# Mutating an antibody against a PqqD family protein

The target is a PqqD family protein from an Omnitrophica bacterium: MISKRMCRNEAIAWNVIEDKAVLLDRAEGRAIILNEVGSYIWRSLDTKMAASEIIALVSQHFNSGNIRIEKDIRFFLDELLRRDLIRMEEG

The starting antibody Fv, with heavy (H:) and light (L:) chains each numbered sequentially: VH: QVQLVQSGSEVKKPGASVTVSCKASGYTFSDAIIHWVRQAPGQGLEWIGWIYPGDGETNYGQKFEDRVSMTRETSISTAYMELRSLRSDDTAVYYCLTRPSFYDQLNEYWGQGTLVTVSS VL: DIQMTQSPSTLSASVGDRVTITCRASQTVNNELAWYQQKPGKAPNILIYKASTLGNGVPARFSGGGSGTEFTLTISGLQPDDFATYYCQQTYSDTWTFGQGTKVEIK

Structure prediction before any mutation:
């Protein structure tokens, strides 16, 4: 079974300022500043990744392994998809 | 700035229900989970549960799962906590709060609290 | 549920003192431990999350330590504003639990 992979929407303007990702959310008309964990997820999408792979990377990198962080990450990814900041790719 | 504004205090009789509301402003409502916590007079803090505003998914503390319902109305950025079959030991200040996980501009914010008094 | 036990329940201290509050979990919570400060009539404020990370705007005299089942909150150079009740909280499990609180009083 192959989980669908996600990637950043190439049309989104963003940059890293002081190790934090700053994204332009045109739908909301504002900049989004991600924290350390959010920025790590965003930058990890240099490579197409499934949600399960992102969860594993975050859990390992931040020494976090509770079921709560998995739900939080899935919720975050769903919101990025809804805002068209990331997209599902075939993979 | 970010605010969570709760409904006013309530006086209830045993066996009744209460609903406490929590209106969020200053951020996109679906960006953070809403938690509910209570504090009985002179006592410590007790977690009740959470709701994901985006899809309405909930998780309740075992003590409360038979008596609590959490909902939200996304169009008005408002979360609700209903506690049923009230007892005198449900007298407490009830708080809503956010704890963001991924956004730098979102901190943990608490509502001002809602005193619910349950007495005969 | 994971039981969180704080010690001491009350401590008396003077401005300038170094105070340490201990929190013990009944099972491992890894680093998923937060500390709160609460003043009478006010909602709690987060001080520390993930055991040792300072919340935004929290003075540097607050520090957190420990992992697993044993955690500490240290206030170095106690200030008048620090006389309050402090709670630890685990966020490791699906159900959050708080310690019973430690009241820090002026001596």
């Amino acid at each position: 079974m192959i989980s669908k992979r996600m990637c950043r929407n190439e049309a989104i303007a963003w940059n890293v300022i002081e190790d934090k990702a700053v994204l332009l959310d045109r739908a909301e008309g504002r900049a989004i500043i991600l924290n350390e964990v959010g920025s790590y997820i965003w930058r990890s999408l240099d490579t197409k990744m499934a949600a399960s792979e992102i969860i594993a990377l975050v859990s390992q990198h931040f020494n976090s392994g509770n079921i709560r962080i998995e739900k939080d990450i899935r919720f975050f990814l769903d919101e990025l998809l809804r805002r068209d900041l990331i997209r599902m790719e075939e993979g | 700035q970010v605010q969570l504004v709760q409904s006013g205090s309530e006086v209830k009789k045993p066996g009744a229900s209460v609903t406490v509301s929590c209106k969020a402003s200053g951020y996109t409502f679906s960006d953070a989970i809403i938690h509910w916590v209570r504090q009985a007079p002179g006592q410590g803090l007790e977690w009740i549960g959470w709701i994901y505003p985006g899809d309405g998914e909930t998780n309740y503390g075992q003590k409360f799962e038979d008596r609590v319902s959490m909902t939200r109305e996304t169009s008005i950025s408002t979360a609700y906590m209903e506690l049923r079959s009230l007892r005198s030991d449900d007298t407490a200040v009830y708080y809503c709060l956010t704890r963001p996980s991924f956004y730098d501009q979102l901190n943990e914010y608490w509502g001002q609290g809602t005193l619910v008094t349950v007495s005969s | 549920d994971i039981q969180m036990t704080q010690s001491p329940s009350t401590l008396s201290a003077s401005v300038g003192d170094r105070v340490t509050i201990t929190c013990r979990a009944s099972q491992t919570v890894n680093n998923e431990l937060a500390w709160y400060q609460q003043k009478p009539g006010k909602a709690p404020n987060i001080l520390i999350y993930k055991a040792s990370t300072l919340g935004n705007g929290v003075p540097a005299r607050f520090s957190g330590g420990g992992s697993g089942t044993e955690f500490t909150l240290t206030i170095s150079g106690l200030q008048p504003d620090d006389f309050a009740t402090y709670y630890c909280q685990q966020t490791y499990s699906d159900t959050w639990t708080f310690g019973q609180g430690t009241k820090v009083e002026i001596k």

All structures here are computed, and every verdict on binding comes from a predicted interface score rather than a measurement.

## Variant 1

The parent, meaning the best design so far, is initially the starting Fv, which has no reliable pose on the target. What do H:Thr28Ala, H:Phe102Trp and L:Tyr92Arg, in CDR-H1, CDR-H3 and CDR-L3, do together?

Result: The variant is inferior by the score and is dropped. Its pose is also uncertain, so no single mutation can be blamed.

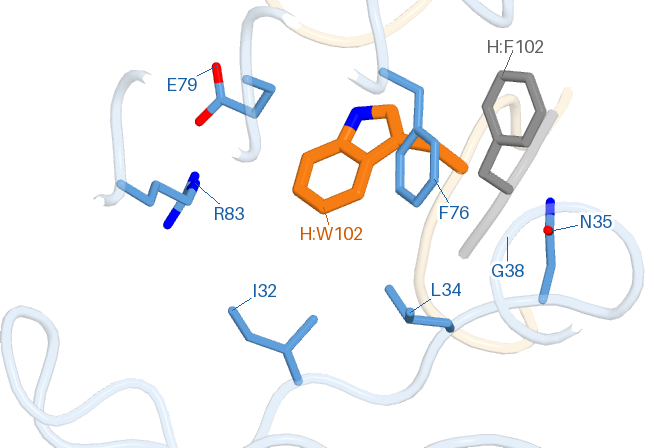
H:Phe102Trp near target Leu34, Asn35 and Phe76, with the old side chain gray, the new one orange and target residues blue. Here and below, any dashes link polar atoms that lie close in one sampled model; the text goes by what most predictions agree on, which may be fewer bonds.

## Variant 2

How does the Fv respond to H:Thr28Leu with L:Asn31Ser in CDR-L1 and L:Thr91Ile in CDR-L3, all sites without known contacts?

Result: By the score, this combination is inferior. No dependable pose emerges to explain why.

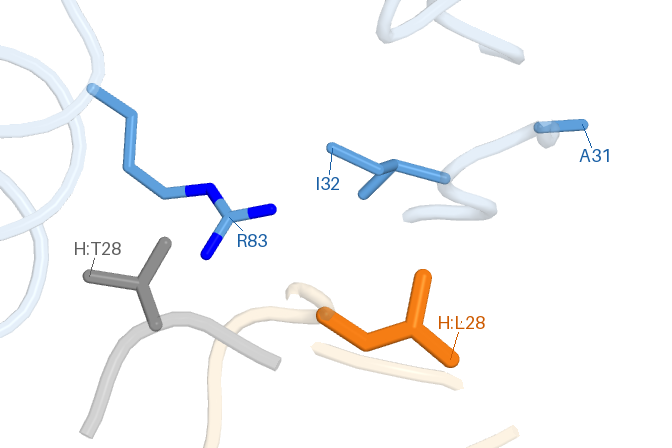
H:Thr28Leu near target Ala31, Ile32 and Arg83, with the parent overlaid on the variant's pose.

## Variant 3

H:Tyr103Phe removes a hydroxyl from CDR-H3, whose partners are still undefined. Does it matter?

Result: The score rates the variant inferior. The hydroxyl may be useful, but the model is too uncertain to show how.

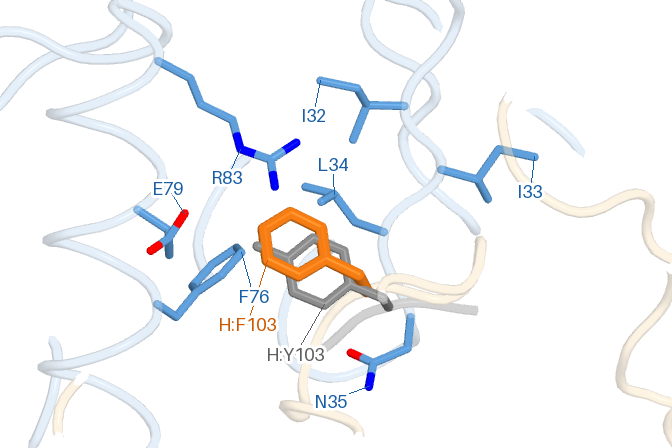
H:Tyr103Phe near target Ile32, Leu34 and Phe76.

## Variant 4

What happens when H:Ser101Gly removes a CDR-H3 side chain with no established contacts?

Result: Glycine is inferior by the score, and the pose stays unresolved. The extra backbone freedom may make the loop harder to position.

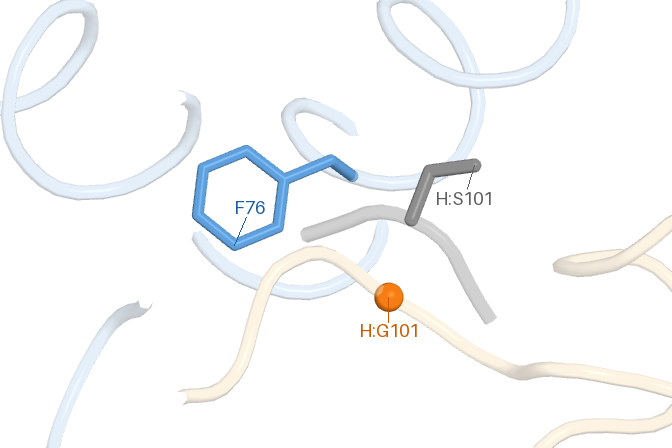
H:Ser101Gly near target Phe76, with the parent overlaid on the variant's pose.

## Variant 5

H:Tyr52Leu exchanges a CDR-H2 ring, its partners unknown, for a branched aliphatic group. How does it compare?

Result: It scores as inferior, with no trustworthy contacts to suggest a cause. The starting Fv remains the parent.

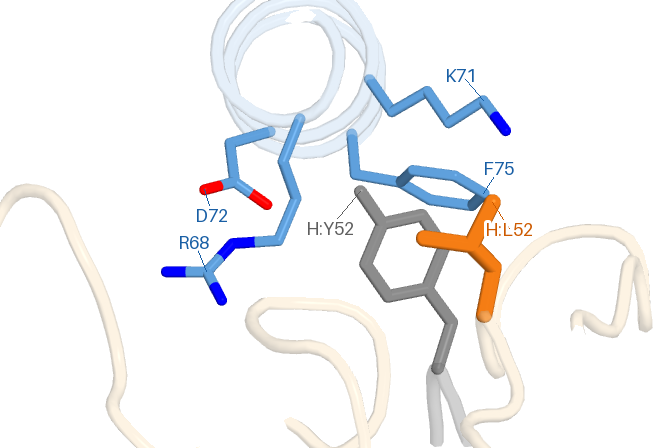
H:Tyr52Leu near target Arg68, Lys71, Asp72 and Phe75.

## Variant 6

What follows from H:Thr28Asn and H:Asp31Tyr in CDR-H1 together with L:Thr91Asp in CDR-L3, where no contacts can yet be assigned?

Result: The variant is far superior by the score and becomes the parent. A defined pose appears, with H:Tyr31 lying against target Phe75, Asp78, Glu79 and Arg82, and H:Asn28 grazing Glu79. L:Asp91 forms a salt bridge with target Arg68 and a backbone hydrogen bond to Asn66.

Removing an acid beside two target acids while adding one opposite an arginine plausibly improves the charge match, though the three mutations share the credit.

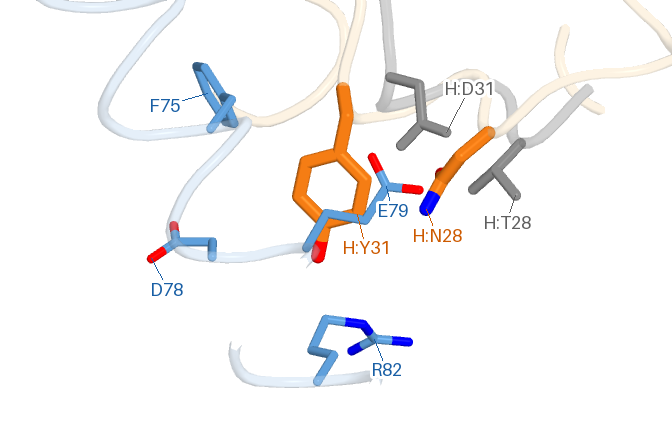
H:Asp31Tyr and H:Thr28Asn near target Phe75, Asp78, Glu79 and Arg82, with the parent overlaid on the variant's pose.

## Variant 7

H:Asp104 in CDR-H3 rests against target Lys20 and Ile33, with a salt bridge to the first and a backbone-to-backbone hydrogen bond to the second. What does H:Asp104Ser do?

Result: The two designs are about level by the score, so aspartate stays. Serine keeps only the backbone bond, while H:Tyr52 gains contact with target Arg68. The salt bridge may contribute little, or its loss may be offset.

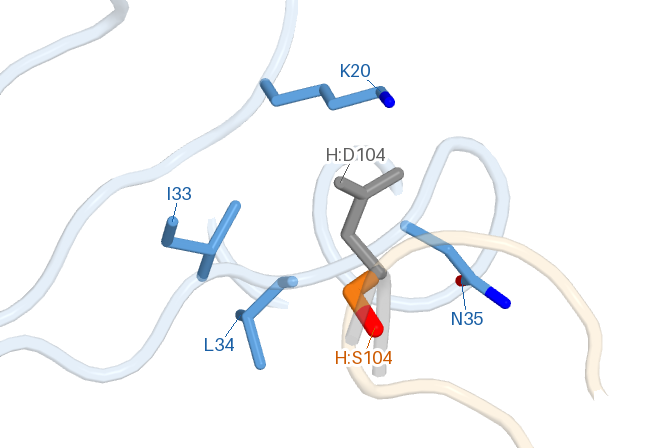
H:Asp104Ser near target Lys20, Ile33, Leu34 and Asn35.

## Variant 8

H:Arg99 in CDR-H3 has no consistent contact with the target. Does H:Arg99Tyr make a difference?

Result: Tyrosine is superior by the score and is carried forward. It has no consistent contact here either, but H:Tyr52 now leans on target Arg68. The benefit may be indirect, through loop shape or the removal of a positive charge; the contacts leave this open.

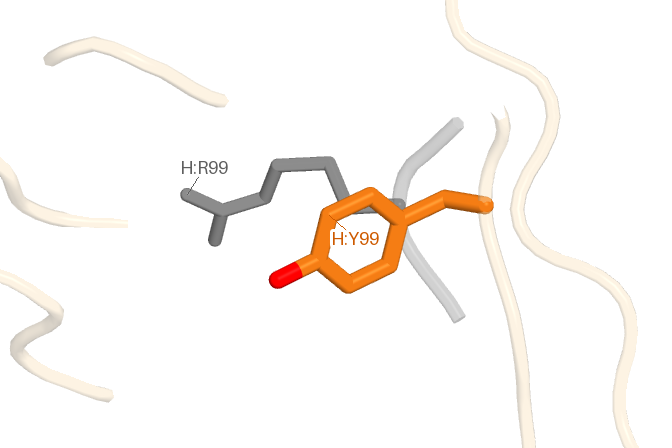
H:Arg99Tyr, with no target residue near enough to draw.

## Variant 9

H:Tyr31 lies across target Phe75, Asp78, Glu79 and Arg82. What is the effect of removing its hydroxyl with H:Tyr31Phe?

Result: The score finds the variant far inferior, and tyrosine stays. Phenylalanine touches only Glu79. H:Tyr52 loses its packing and hydrogen bond with target Arg68, while H:Ser101 gains a backbone hydrogen bond to target Asn35. These scattered changes suggest a shifted pose rather than one missing bond.

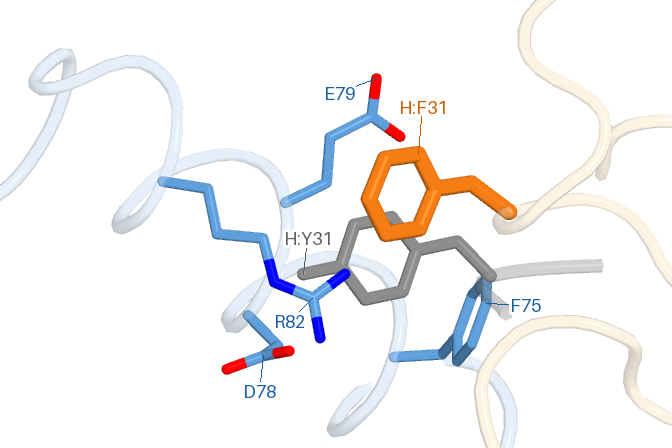
H:Tyr31Phe near target Phe75, Asp78, Glu79 and Arg82.

## Variant 10

L:Asp91 meets target Arg68 through a salt bridge and a backbone hydrogen bond. How does L:Asp91Tyr fare?

Result: It is far inferior by the score, and the pose becomes unreliable. A small acid probably suits the arginine better than a bulky neutral ring, so the parent keeps aspartate.

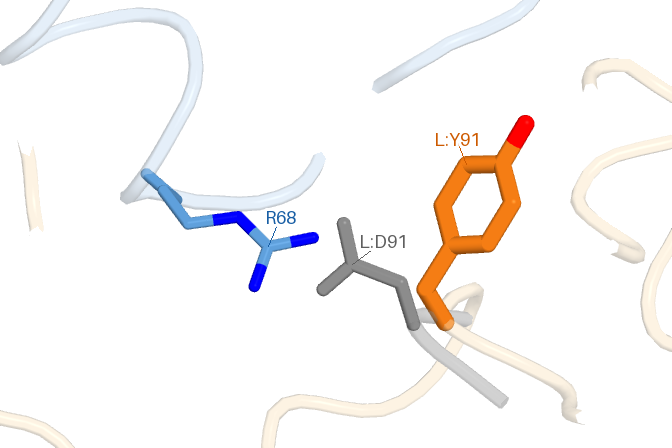
L:Asp91Tyr near target Arg68.

## Variant 11

H:Ser101 sits against target Asp72. What does H:Ser101Pro change?

Result: By the score, proline is superior, and it joins the parent. The Asp72 contact persists, and H:Tyr31 additionally reaches target Phe76. Proline may hold CDR-H3 in a suitable shape, which would also fit the poorer showing of flexible glycine.

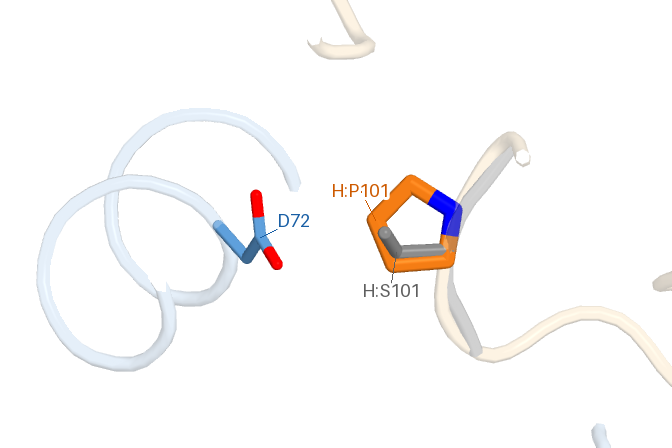
H:Ser101Pro near target Asp72.

## Variant 12

The neighbouring H:Pro100 makes no lasting contact with the target. What comes of H:Pro100Lys?

Result: This variant is superior by the score and takes over as parent. Lysine lies along target Phe75 and Glu79 and forms a salt bridge with Glu79, which probably outweighs its closeness to the positive Arg82 and Arg83.

Nearby contacts rearrange. H:Tyr31 trades target Phe76 for Asp78, H:Ala32 reaches Phe75 and H:Ile33 reaches Lys71. Hydrogen bonds from H:Asn28 to target Glu79 and from H:Tyr52 to the Arg68 backbone disappear.

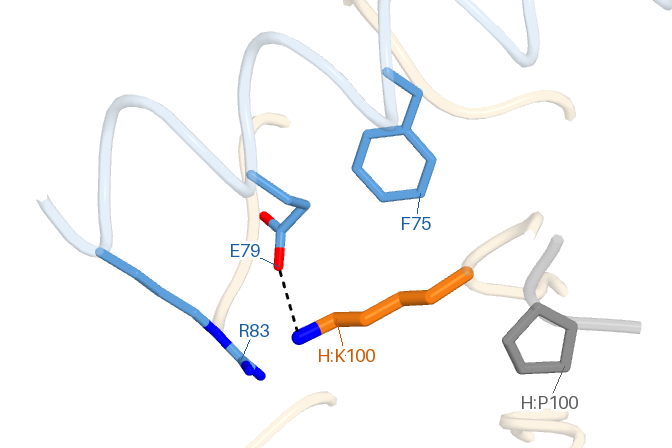
H:Pro100Lys near target Phe75, Glu79 and Arg83.

## Variant 13

L:Thr53 in CDR-L2 has no regular partner on the target. Does L:Thr53Asn alter anything?

Result: The score is essentially unchanged, and threonine stays. Asparagine finds no partner either, as expected for a polar swap outside the interface.

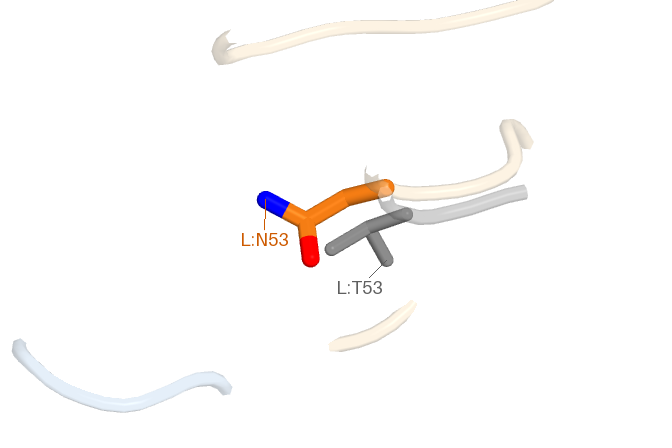
L:Thr53Asn, with no target residue near enough to draw.

## Variant 14

H:Tyr31 now touches target Arg74, Phe75 and Asp78, H:Tyr52 touches Lys71, and L:Asp94 in CDR-L3 contacts Ile67 and hydrogen bonds to its backbone. What happens with H:Tyr31Val, H:Tyr52Arg and L:Asp94Gln combined?

Result: The combination is far inferior by the score and is discarded. No reliable pose survives. Valine may be too short, arginine may repel target Lys71, and glutamine may miss the backbone bond, but these effects cannot be separated.

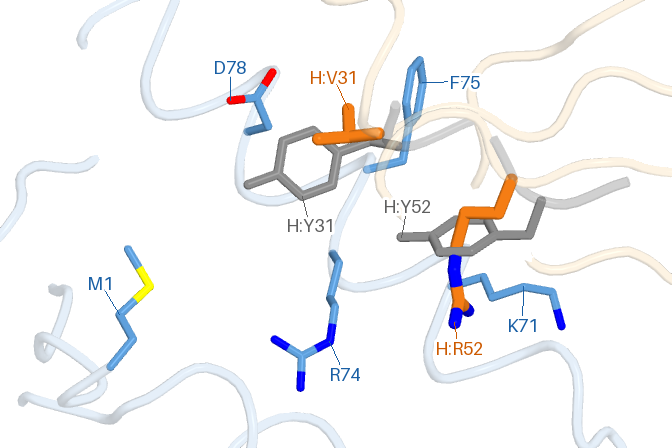
H:Tyr31Val and H:Tyr52Arg near target Lys71, Arg74, Phe75 and Asp78.

## Variant 15

H:Ser30 in CDR-H1 makes no consistent target contact. What does the longer, charged side chain of H:Ser30Arg do?

Result: Variant and parent are comparable by the score, and serine remains. Arginine also fails to engage the target, so it presumably faces solvent.

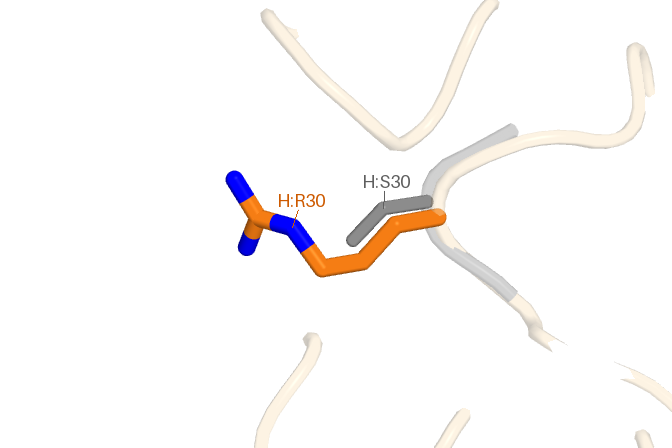
H:Ser30Arg, with no target residue near enough to draw.

## Variant 16

H:Phe102 nestles among target Val37, Gly38, Ile41, Ile69, Asp72, Ile73 and Phe76, and its backbone hydrogen bonds to that of Asn35. How is H:Phe102Asp received?

Result: Aspartate is far inferior by the score, leaving no credible pose, and is not kept. It probably fails to fill this largely hydrophobic pocket while burying a charge near target Asp72.

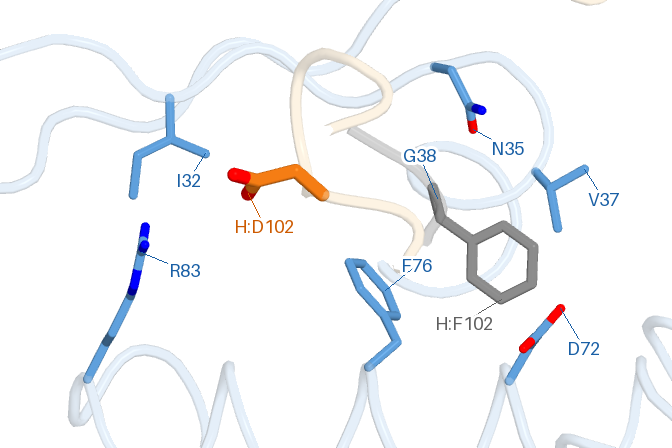
H:Phe102Asp near target Val37, Gly38, Asp72 and Phe76, with the variant overlaid on the parent's pose.

## Variant 17

H:Tyr31 still contacts target Arg74, Phe75 and Asp78. How does H:Tyr31Leu compare?

Result: The score puts them roughly even, and tyrosine is retained. Leucine keeps Phe75 and Asp78 but loses Arg74, and H:Lys100 is no longer close to target Arg82. Neither ring nor hydroxyl seems essential in this parent. Why phenylalanine fared so poorly is unclear, though it was tested before the mutations at H:100 and H:101.

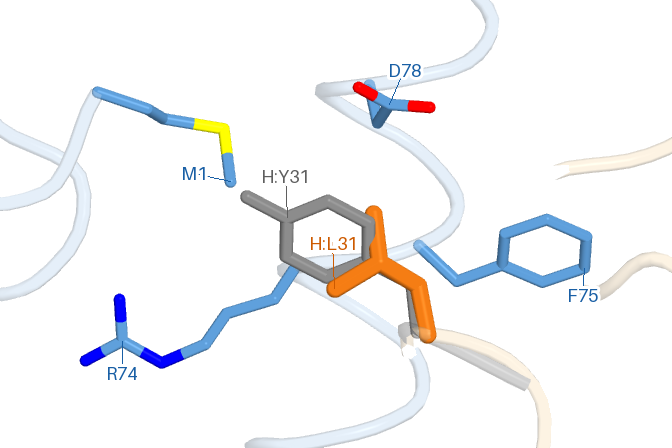
H:Tyr31Leu near target Arg74, Phe75 and Asp78.

## What does this target want from a binder?

The best design is variant 12, far superior to the start by the score and with a confidently predicted interface. It carries H:Thr28Asn, H:Asp31Tyr, H:Arg99Tyr, H:Pro100Lys, H:Ser101Pro and L:Thr91Asp.

Its sequence: VH: QVQLVQSGSEVKKPGASVTVSCKASGYNFSYAIIHWVRQAPGQGLEWIGWIYPGDGETNYGQKFEDRVSMTRETSISTAYMELRSLRSDDTAVYYCLTYKPFYDQLNEYWGQGTLVTVSS VL: DIQMTQSPSTLSASVGDRVTITCRASQTVNNELAWYQQKPGKAPNILIYKASTLGNGVPARFSGGGSGTEFTLTISGLQPDDFATYYCQQDYSDTWTFGQGTKVEIK

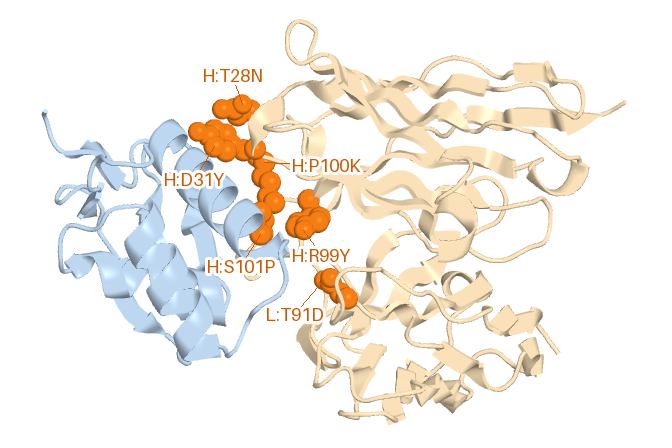
The final complex, with the target pale blue, the binder pale orange and side chains that differ from the start as orange spheres.

The predictions favor a hydrophobic ring at H:102, filling the pocket lined by target Val37, Ile41, Ile69, Ile73 and Phe76. Beside it, H:Tyr103 covers target Ile32, Leu34 and Phe76. H:104 pairs with the Ile33 backbone using either aspartate or serine.

Along the target helix bearing Asp72, Phe75 and Glu79, they favor proline at H:101, lysine at H:100 opposite Glu79, and tyrosine at H:99, which hydrogen bonds to Asp72 in the final model. Tyrosine or leucine at H:31 helps cover Phe75, along with H:Tyr27 and H:Ala32.

Around target Arg68 and Lys71, the model places acids and aromatic rings: L:Asp91, H:Glu57, H:Trp50 and H:Tyr52. Aspartate is the favored residue of those tried at L:91, although its final link to Arg68 is a backbone hydrogen bond rather than the earlier salt bridge.

The predictions argue most strongly against an acid at H:102, a bulky ring at L:91 and, in the parent tested, phenylalanine at H:31. Glycine at H:101, phenylalanine at H:103 and leucine at H:52 are also disfavored, though only tested before a pose emerged. The mutations at the noncontacting H:30 and L:53 bring no predicted gain.